Mutations in a minibinder directed at a MarR-type helix-turn-helix protein

The site on this target, an HTH marR-type domain-containing protein from Micrococcales, posed a problem of mixed chemistry. Its helices, strands and loops placed aliphatic side chains and proline rings beside charged residues and backbone groups available for hydrogen bonding. A binder had to cover the nonpolar surface while paying for the water it displaced from the polar parts. All structures and binding outcomes described here were computed, and none came from an assay.

Target sequence: MEPNQSPASFGDAYRVALRPQTLLIQQVVALNKQFETEAGRAIGLNATDTAALGEVMLSGPLSPTELARRLQVSTAAVTTIVDRLESTGHVTRAQHPTDRRAVLVTPTPESVQRAIRTLIPVAQAIDSALDAFEDDEREVITRYLEAVAERQRATLSA

Starting binder, a minibinder of 63 residues: MEKYTKMEKEALAAYMYELIKRNLSEEEAEEALKRLKEAIDKGDDEKLFELVKEFFERMLLGR

Folding the sequences together gives this model.
């Protein structure tokens, strides 16, 4: 019988059970979330508003009901969030093209342009990490990341 | 307005492609990408950003 490991916390047990590459993916995700929160704070958005704006940018146009579902907040809360984002020029409400009673939330062109400019230096820094690798090594990295994305996408469909 | 790098303009075009594809159609997304890339290749930043605004309007109106 192998000695029992006694990790001090859930995080310690979790790290023992998973390979280093998996833990590194999780660290990258956490760092990106931290960056997005700080970028939102820099333009006066709280964490919830930043998450809402990000969801609209990635998945919009979205109805307020769908946005509330994705953020796991009430429809009353999402109404307040969207009001704030609209009043500060980050999103607009528009009439649904085929249902005049339905409303869609979409990012403004200006907000998209700002987001692109904010994200590109980070993307360039990350991309430069590939400079240390040969082409065949980059191909292996590509295959791995594609597999990770496919597995992750499957969890969202469930 | 500060000048945008080529990488920034290409990222904007890629973002617009995916957004249009989800909200309208793959055919419309391909048309949009072609027009965005043409503006990028010509270095016509004013046209590029006018196109971006046009495509947001089309998505809102269902065009």
């Amino acid at each position: 019988m192998e000695p029992n490991q006694s990790p001090a916390s859930f995080g310690d047990a979790y790290r023992v059970a998973l390979r280093p590459q998996t833990l590194l993916i999780q660290q990258v995700v956490a760092l990106n979330k931290q960056f997005e929160t700080e970028a939102g704070r820099a333009i006066g958005l709280n964490a919830t508003d930043t998450a809402a704006l990000g969801e609209v940018m990635l998945s919009g146009p979205l109805s307020p009901t769908e946005l509330a579902r994705r953020l796991q907040v009430s429809t009353a809360a999402v109404t307040t969030i969207v009001d704030r984002l609209e009043s500060t020029g980050h999103v607009t409400r528009a009439q649904h093209p085929t249902d005049r009673r339905a409303v869609l939330v979409t990012p403004t062109p200006e907000s998209v342009q700002r987001a692109i400019r904010t994200l590109i230096p980070v993307a360039q820094a990350i991309d430069s990490a590939l400079d240390a690798f040969e082409d065949d090594e980059r191909e292996v990295i590509t295959r791995y990341l594609e597999a990770v994305a496919e597995r992750q996408r499957a969890t969202l469909s469930a | 307005m500060e000048k945008y790098t080529k990488m920034e303009k290409e990222a904007l075009a890629a973002y617009m492609y995916e957004l249009i594809k989800r909200n309208l159609s793959e055919e419309e997304a391909e048309e949009a990408l072609k027009r965005l890339k043409e503006a990028i290749d010509k270095g016509d930043d004013e046209k590029l950003f006018e196109l971006v605004k046009e495509f947001f309007e089309r998505m809102l109106l269902g065009r």

In the starting model, binder helix 1 ran along target V112, I116, I120 and Q124 and formed hydrogen bonds to the backbone of target M57, L58 and G60. Binder helix 3 lay against target A94, T106, P107, P109, V112 and Q113. Each variant carried a mutation in the binder and was compared with the baseline, meaning the best design up to that point.

1. The predicted verdict on M7V was essentially unchanged binding. Binder M7, in helix 1, rested against target Q124, and the shorter, branched valine did the same. This contact apparently did not require the reach of methionine, and another nonpolar side chain could supply it. The starting design remained the baseline.

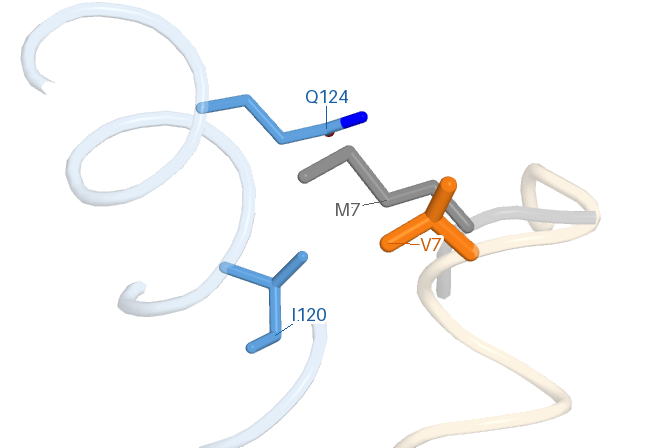
Binder mutation M7V near target I120 and Q124, with the old side chain in gray, the new one in orange and target residues in blue. Dashes in these pictures mark polar contacts in a single prediction; the description keeps to bonds found in a majority of the models.

2. In the presence of Y15L, predicted binding appeared diminished. Binder Y15, in helix 1, had formed a hydrogen bond to the backbone of target M57 and leaned on target V112. The leucine variant could not be placed reliably on the target. Leucine has neither the hydroxyl nor the aromatic ring of tyrosine, so the loss of either or both may have been responsible. Y15 was retained.

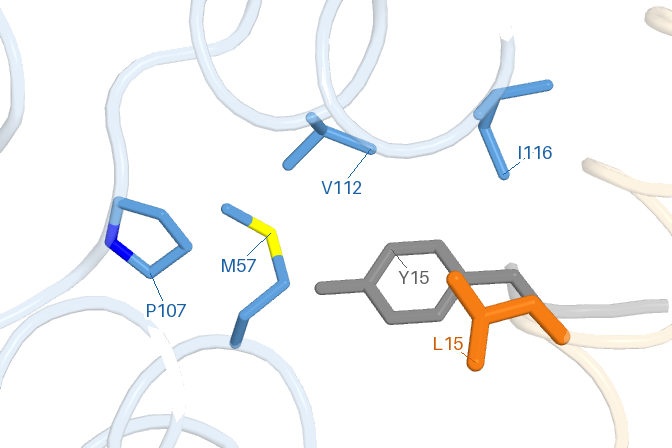
Binder mutation Y15L with target M57, P107, V112 and I116.

3. L61A was classified as enhancing predicted affinity. Position 61, in binder helix 3, only grazed target P97 with either side chain. The gains lay elsewhere: binder L19 met target G60, binder N23 formed a hydrogen bond to the backbone of target S59, and binder M59 met target P61. Removing a bulky side chain that contributed little may have let the binder settle more closely on this region. L61A was carried forward.

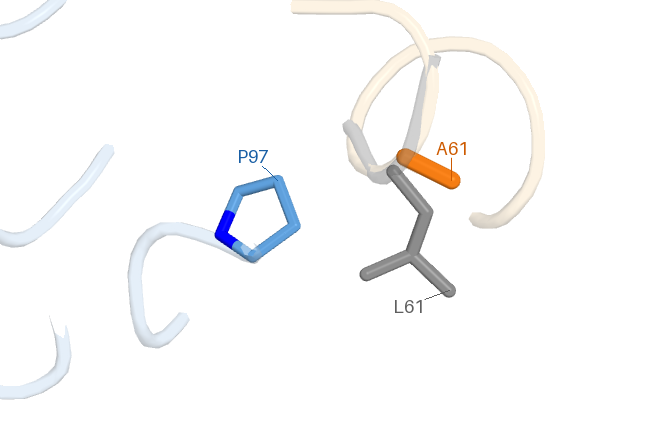
Binder mutation L61A beside target P97, with the previous binder superimposed on the new pose.

4. For L12Y, the computed verdict was about the same binding as the baseline. Binder L12, in helix 1, made only glancing contact with target V112 and I116. Tyrosine pressed against both, reached target Q113 and formed a hydrogen bond to the backbone of target P109. However, binder F56 lost its contact with target V112, suggesting that the larger ring gained surface at a neighbor's expense. The mutation was not adopted.

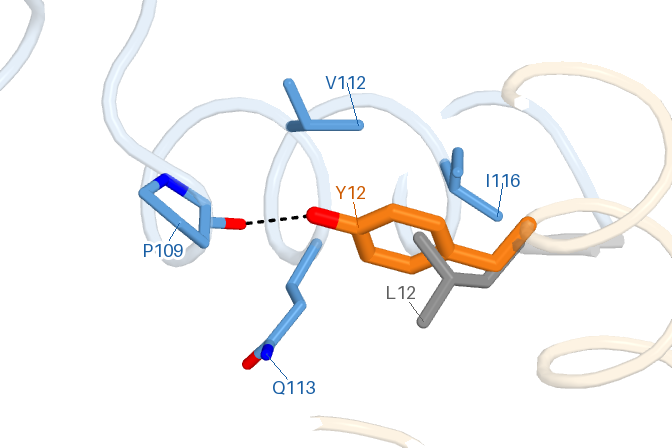
Binder mutation L12Y with target P109, V112, Q113 and I116.

5. With A32G present, binding appeared enhanced in the predictions. Position 32 lay in binder helix 2, and neither alanine nor glycine had a lasting contact with the target, so the contacts did not explain the gain. Glycine usually destabilizes a helix, but removing a methyl group might have allowed the binder's own helices to fit together differently. A32G joined L61A in the baseline.

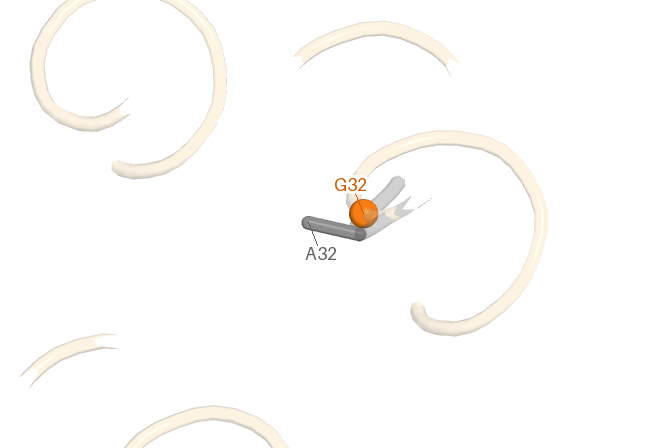
Binder mutation A32G, with no target residue near enough to be drawn.

6. L24A was classed as affinity-reducing in the model. Position 24, in binder helix 1, did not consistently touch the target before or after the mutation. Elsewhere, binder F49 gained contact with target Q113 and binder F56 with target P109, while binder L60 lost target L104. These changes in helix 3 suggested that the leucine helped support the binder's fold, although they did not establish the cause of the decline. L24 was kept.

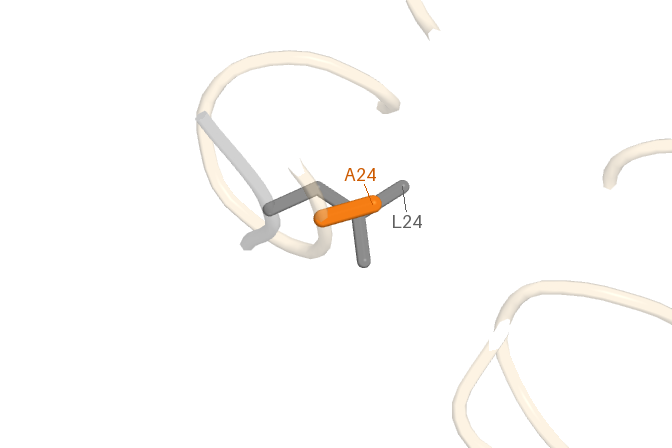
Binder mutation L24A, with no target residue in drawing range.

7. The verdict on E2D was reduced predicted binding. Binder E2, in the N-terminal loop, had formed a salt bridge with target R117 and a hydrogen bond through its backbone to target Q113. Aspartate maintained neither and had no other persistent contact. It carries the same charge but is one methylene shorter, which probably left its carboxylate poorly placed for the arginine. The baseline was unchanged.

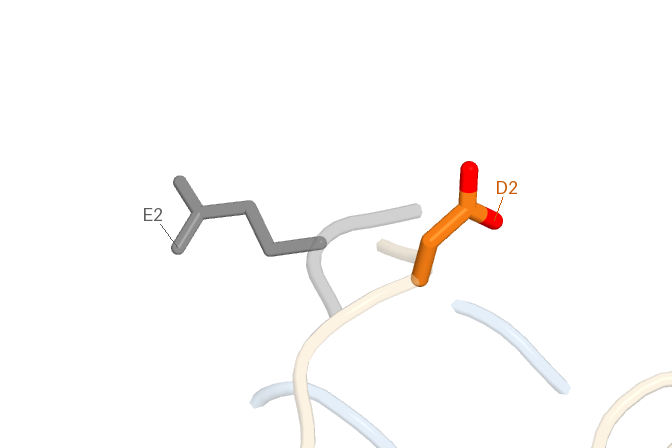
Binder mutation E2D, with the previous binder superimposed on the new pose and no target residue close enough to show.

8. In the presence of M7Q, modelled binding appeared greatly diminished. In this baseline, binder M7 lay against both target I120 and Q124. Glutamine stayed against Q124 and formed a hydrogen bond to it, but lost I120. Given the earlier tolerance of valine, nonpolar character seemed to matter more here than length. An amide is costly to remove from water, and the new hydrogen bond apparently did not compensate. M7 was retained.

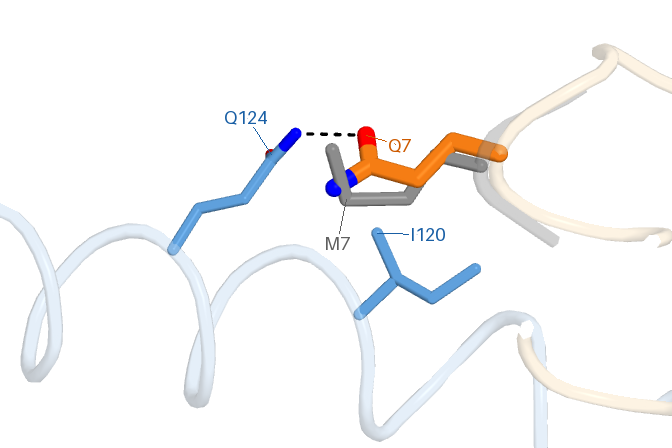
Binder mutation M7Q with target I120 and Q124.

9. L12H was classified as strongly reducing predicted affinity. Binder L12 had rested on target I116, whereas the histidine variant gave no dependable binding geometry. Ring size alone was an unlikely explanation, because tyrosine had been tolerated in an earlier baseline. More plausibly, the polar imidazole was ill suited to the aliphatic surface of target V112 and I116. The mutation was discarded.

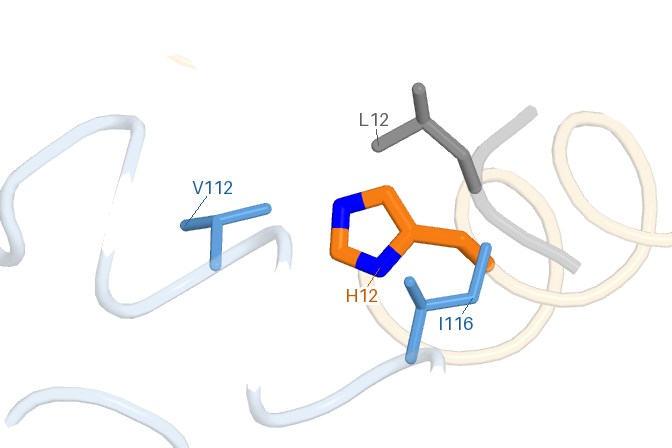
Binder mutation L12H with target V112 and I116.

10. The computed verdict on G32M was sharply reduced binding. Binder G32 had no regular contact with the target, and with methionine the arrangement of the complex became uncertain. Interface contacts again offered no explanation. The preference for glycine over both alanine and methionine was consistent with limited room at this point in the binder's fold. G32 stayed in the baseline.

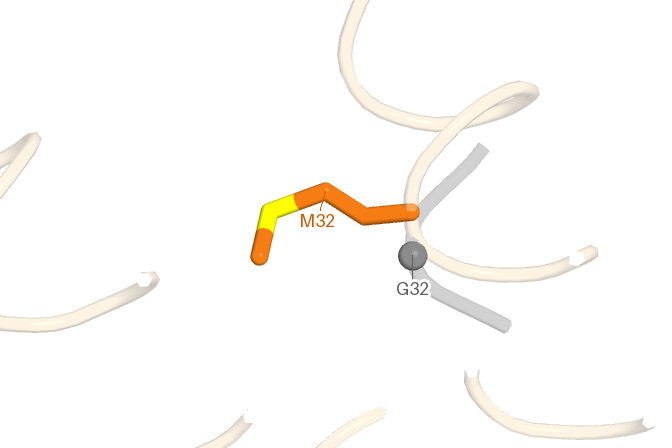
Binder mutation G32M, with the variant superimposed on the earlier design's pose and no target residue near enough to be drawn.

11. With L60V present, predicted binding appeared greatly enhanced. Position 60, in binder helix 3, sat against target P61, A94 and L104 with either side chain. In helix 1, binder E8 gained a hydrogen bond through its backbone to target Q113, and binder L12 gained contact with target V112 and Q113, while binder R22 lost contact with target S59. The more compact valine may have filled the same hydrophobic patch while letting helix 1 seat better. L60V was carried forward with L61A+A32G.

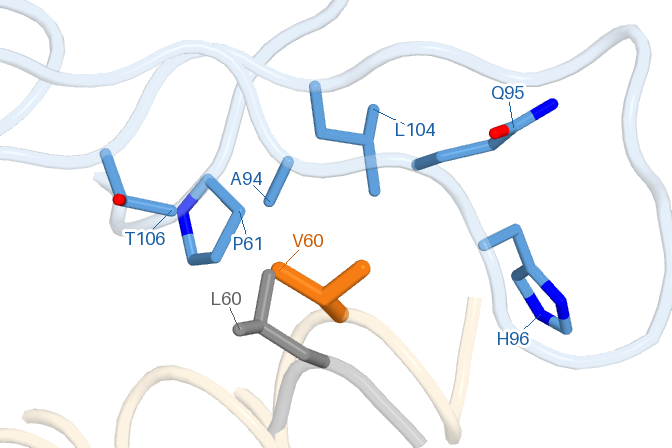
Binder mutation L60V with target P61, A94, Q95, H96, L104 and T106.

12. M59V was classed as strongly affinity-reducing in the predictions. Both methionine and valine, in binder helix 3, touched target P61. Binder L12 gained target I116, and binder R22 formed a hydrogen bond to the backbone of target G60. However, binder A11, Y15 and L19 lost contact with target I120, I116 and G60, respectively. A short, β-branched side chain may have fitted less well than flexible methionine, disturbing the placement of helix 1. M59 was retained.

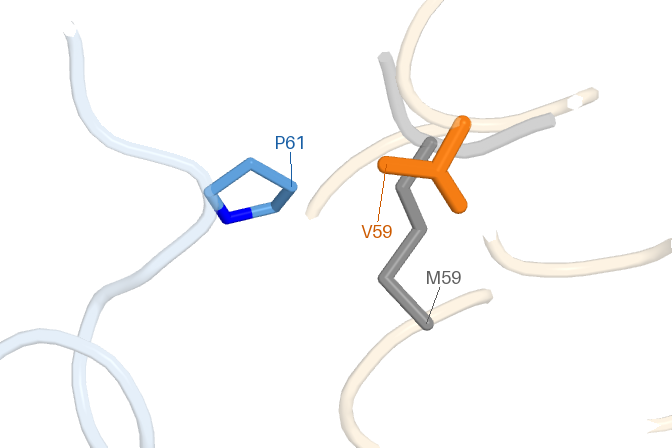
Binder mutation M59V beside target P61.

13. The verdict on L12Y, now made in the baseline containing V60, was reduced predicted binding. Binder L12 already lay against target V112 and Q113. Tyrosine again added target I116 and a hydrogen bond to the backbone of target P109, and binder Y4 gained a hydrogen bond to target Q113. Against this, binder E8 lost its backbone hydrogen bond to target Q113, binder Y15 lost target I116, and binder F56 again lost target V112. With leucine now better seated, the larger ring apparently displaced more than it supplied. L12 was kept.

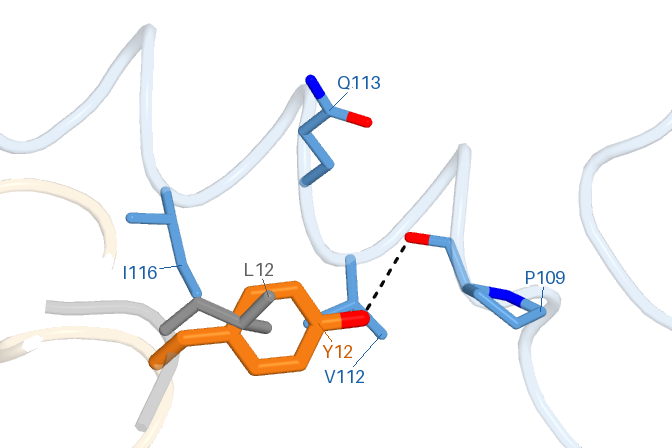
Binder mutation L12Y in the V60 background, with target P109, V112, Q113 and I116.

14. In the presence of E8D, computed binding appeared greatly diminished. Binder E8, in helix 1, had lain against target R117 and I120, formed a salt bridge with R117, and made a backbone hydrogen bond to target Q113. Aspartate kept only the I120 contact, and binder L12 lost target V112. As at position 2, preserving the charge was insufficient. Glutamate probably supplied both the necessary reach and a higher helix propensity. The baseline stood.

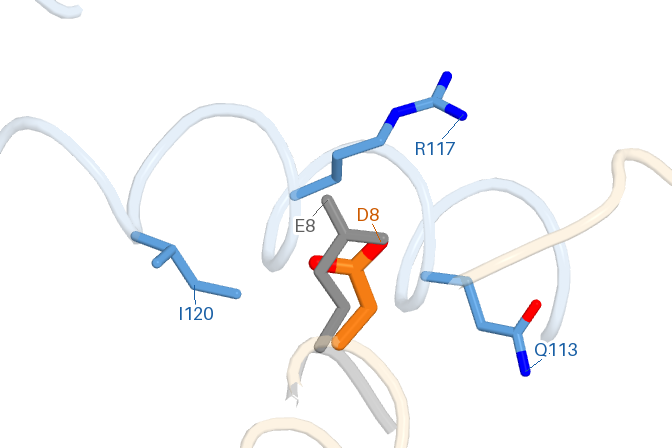
Binder mutation E8D with target Q113, R117 and I120.

15. A61T was classified as markedly lowering predicted affinity. In this baseline, binder A61 sat against target P97 and made a hydrogen bond through its backbone to target H96. Threonine lost that bond and only brushed P97. Binder E8 also lost its hydrogen bond to target Q113, and binder L12 lost target V112 and Q113. Alanine had now outperformed both leucine and threonine, suggesting that a small side chain allowed a close approach to this target loop. A61 was retained.

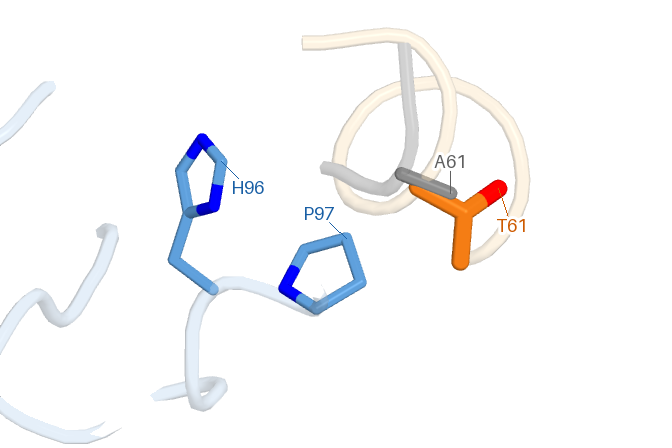
Binder mutation A61T with target H96 and P97.

16. The predicted verdict on F56H was greatly reduced binding. Binder F56, in helix 3, had contacted target P61, T106, P107 and V112. Histidine instead formed a hydrogen bond to the backbone of target P107 and lay on target P109, and the binder shifted on the target. Binder M7 and A11 gained target Q124 and I116, respectively, and binder R22 bonded to the backbone of target G60. Meanwhile, binder E8 lost its hydrogen bond to target Q113, and binder L12 lost target V112 and Q113. The smaller, polar ring probably could not replace phenylalanine on this largely nonpolar surface. F56 was kept.

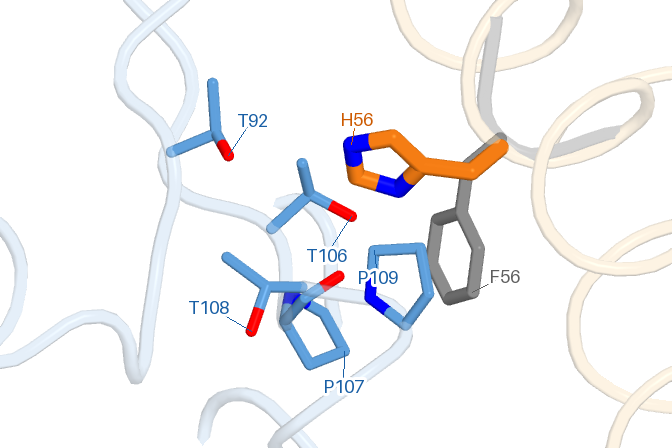
Binder mutation F56H with target T92, T106, P107, T108 and P109, the previous binder being superimposed on the new pose.

The best design overall was variant 11, which carried A32G+L60V+L61A. Its predicted binding was far better than that of the starting design, and its interface was modelled with confidence.

Final binder sequence: MEKYTKMEKEALAAYMYELIKRNLSEEEAEEGLKRLKEAIDKGDDEKLFELVKEFFERMVAGR

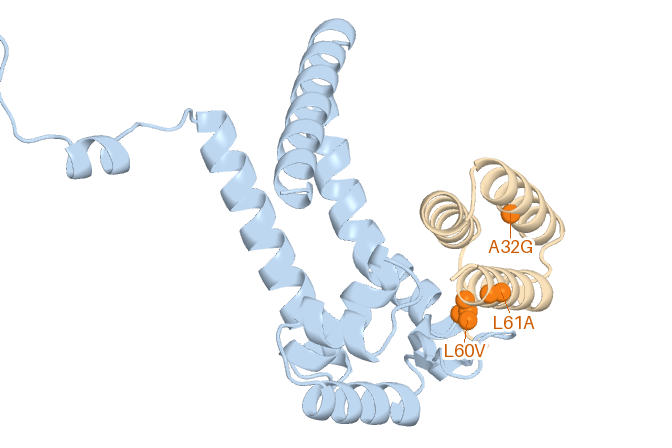
The final complex, with the target in pale blue, the binder in pale orange and the side chains that differ from the start as orange spheres.

The predictions favored an interface carried by binder helices 1 and 3. Helix 1 needed a nonpolar residue at position 7 near target I120, leucine at 12 against target V112 and Q113, and tyrosine at 15 to combine nonpolar contact with a hydrogen bond to the backbone of target M57. Glutamate at binder position 8 supplied the salt bridge to target R117. Glutamate was also preferred to aspartate at position 2, although it was not part of the final modelled interface.

In binder helix 3, the predictions favored phenylalanine at 56 against target P61, T106, P107 and V112, and methionine at 59 against target P61. Compact side chains suited the end of this helix, with valine at 60 against target P61, A94 and L104, and alanine at 61 beside target H96 and P97. Away from the target, glycine at binder position 32 and leucine at 24 were preferred. The changes to avoid, by these predictions, were shortening the glutamates, removing the tyrosine at 15, placing glutamine or histidine on the nonpolar patches, substituting valine at 59, and adding bulk at 32, 60 or 61. At binder positions 7, 12 and 56, a new hydrogen bond brought no predicted gain when existing nonpolar contacts were lost with it.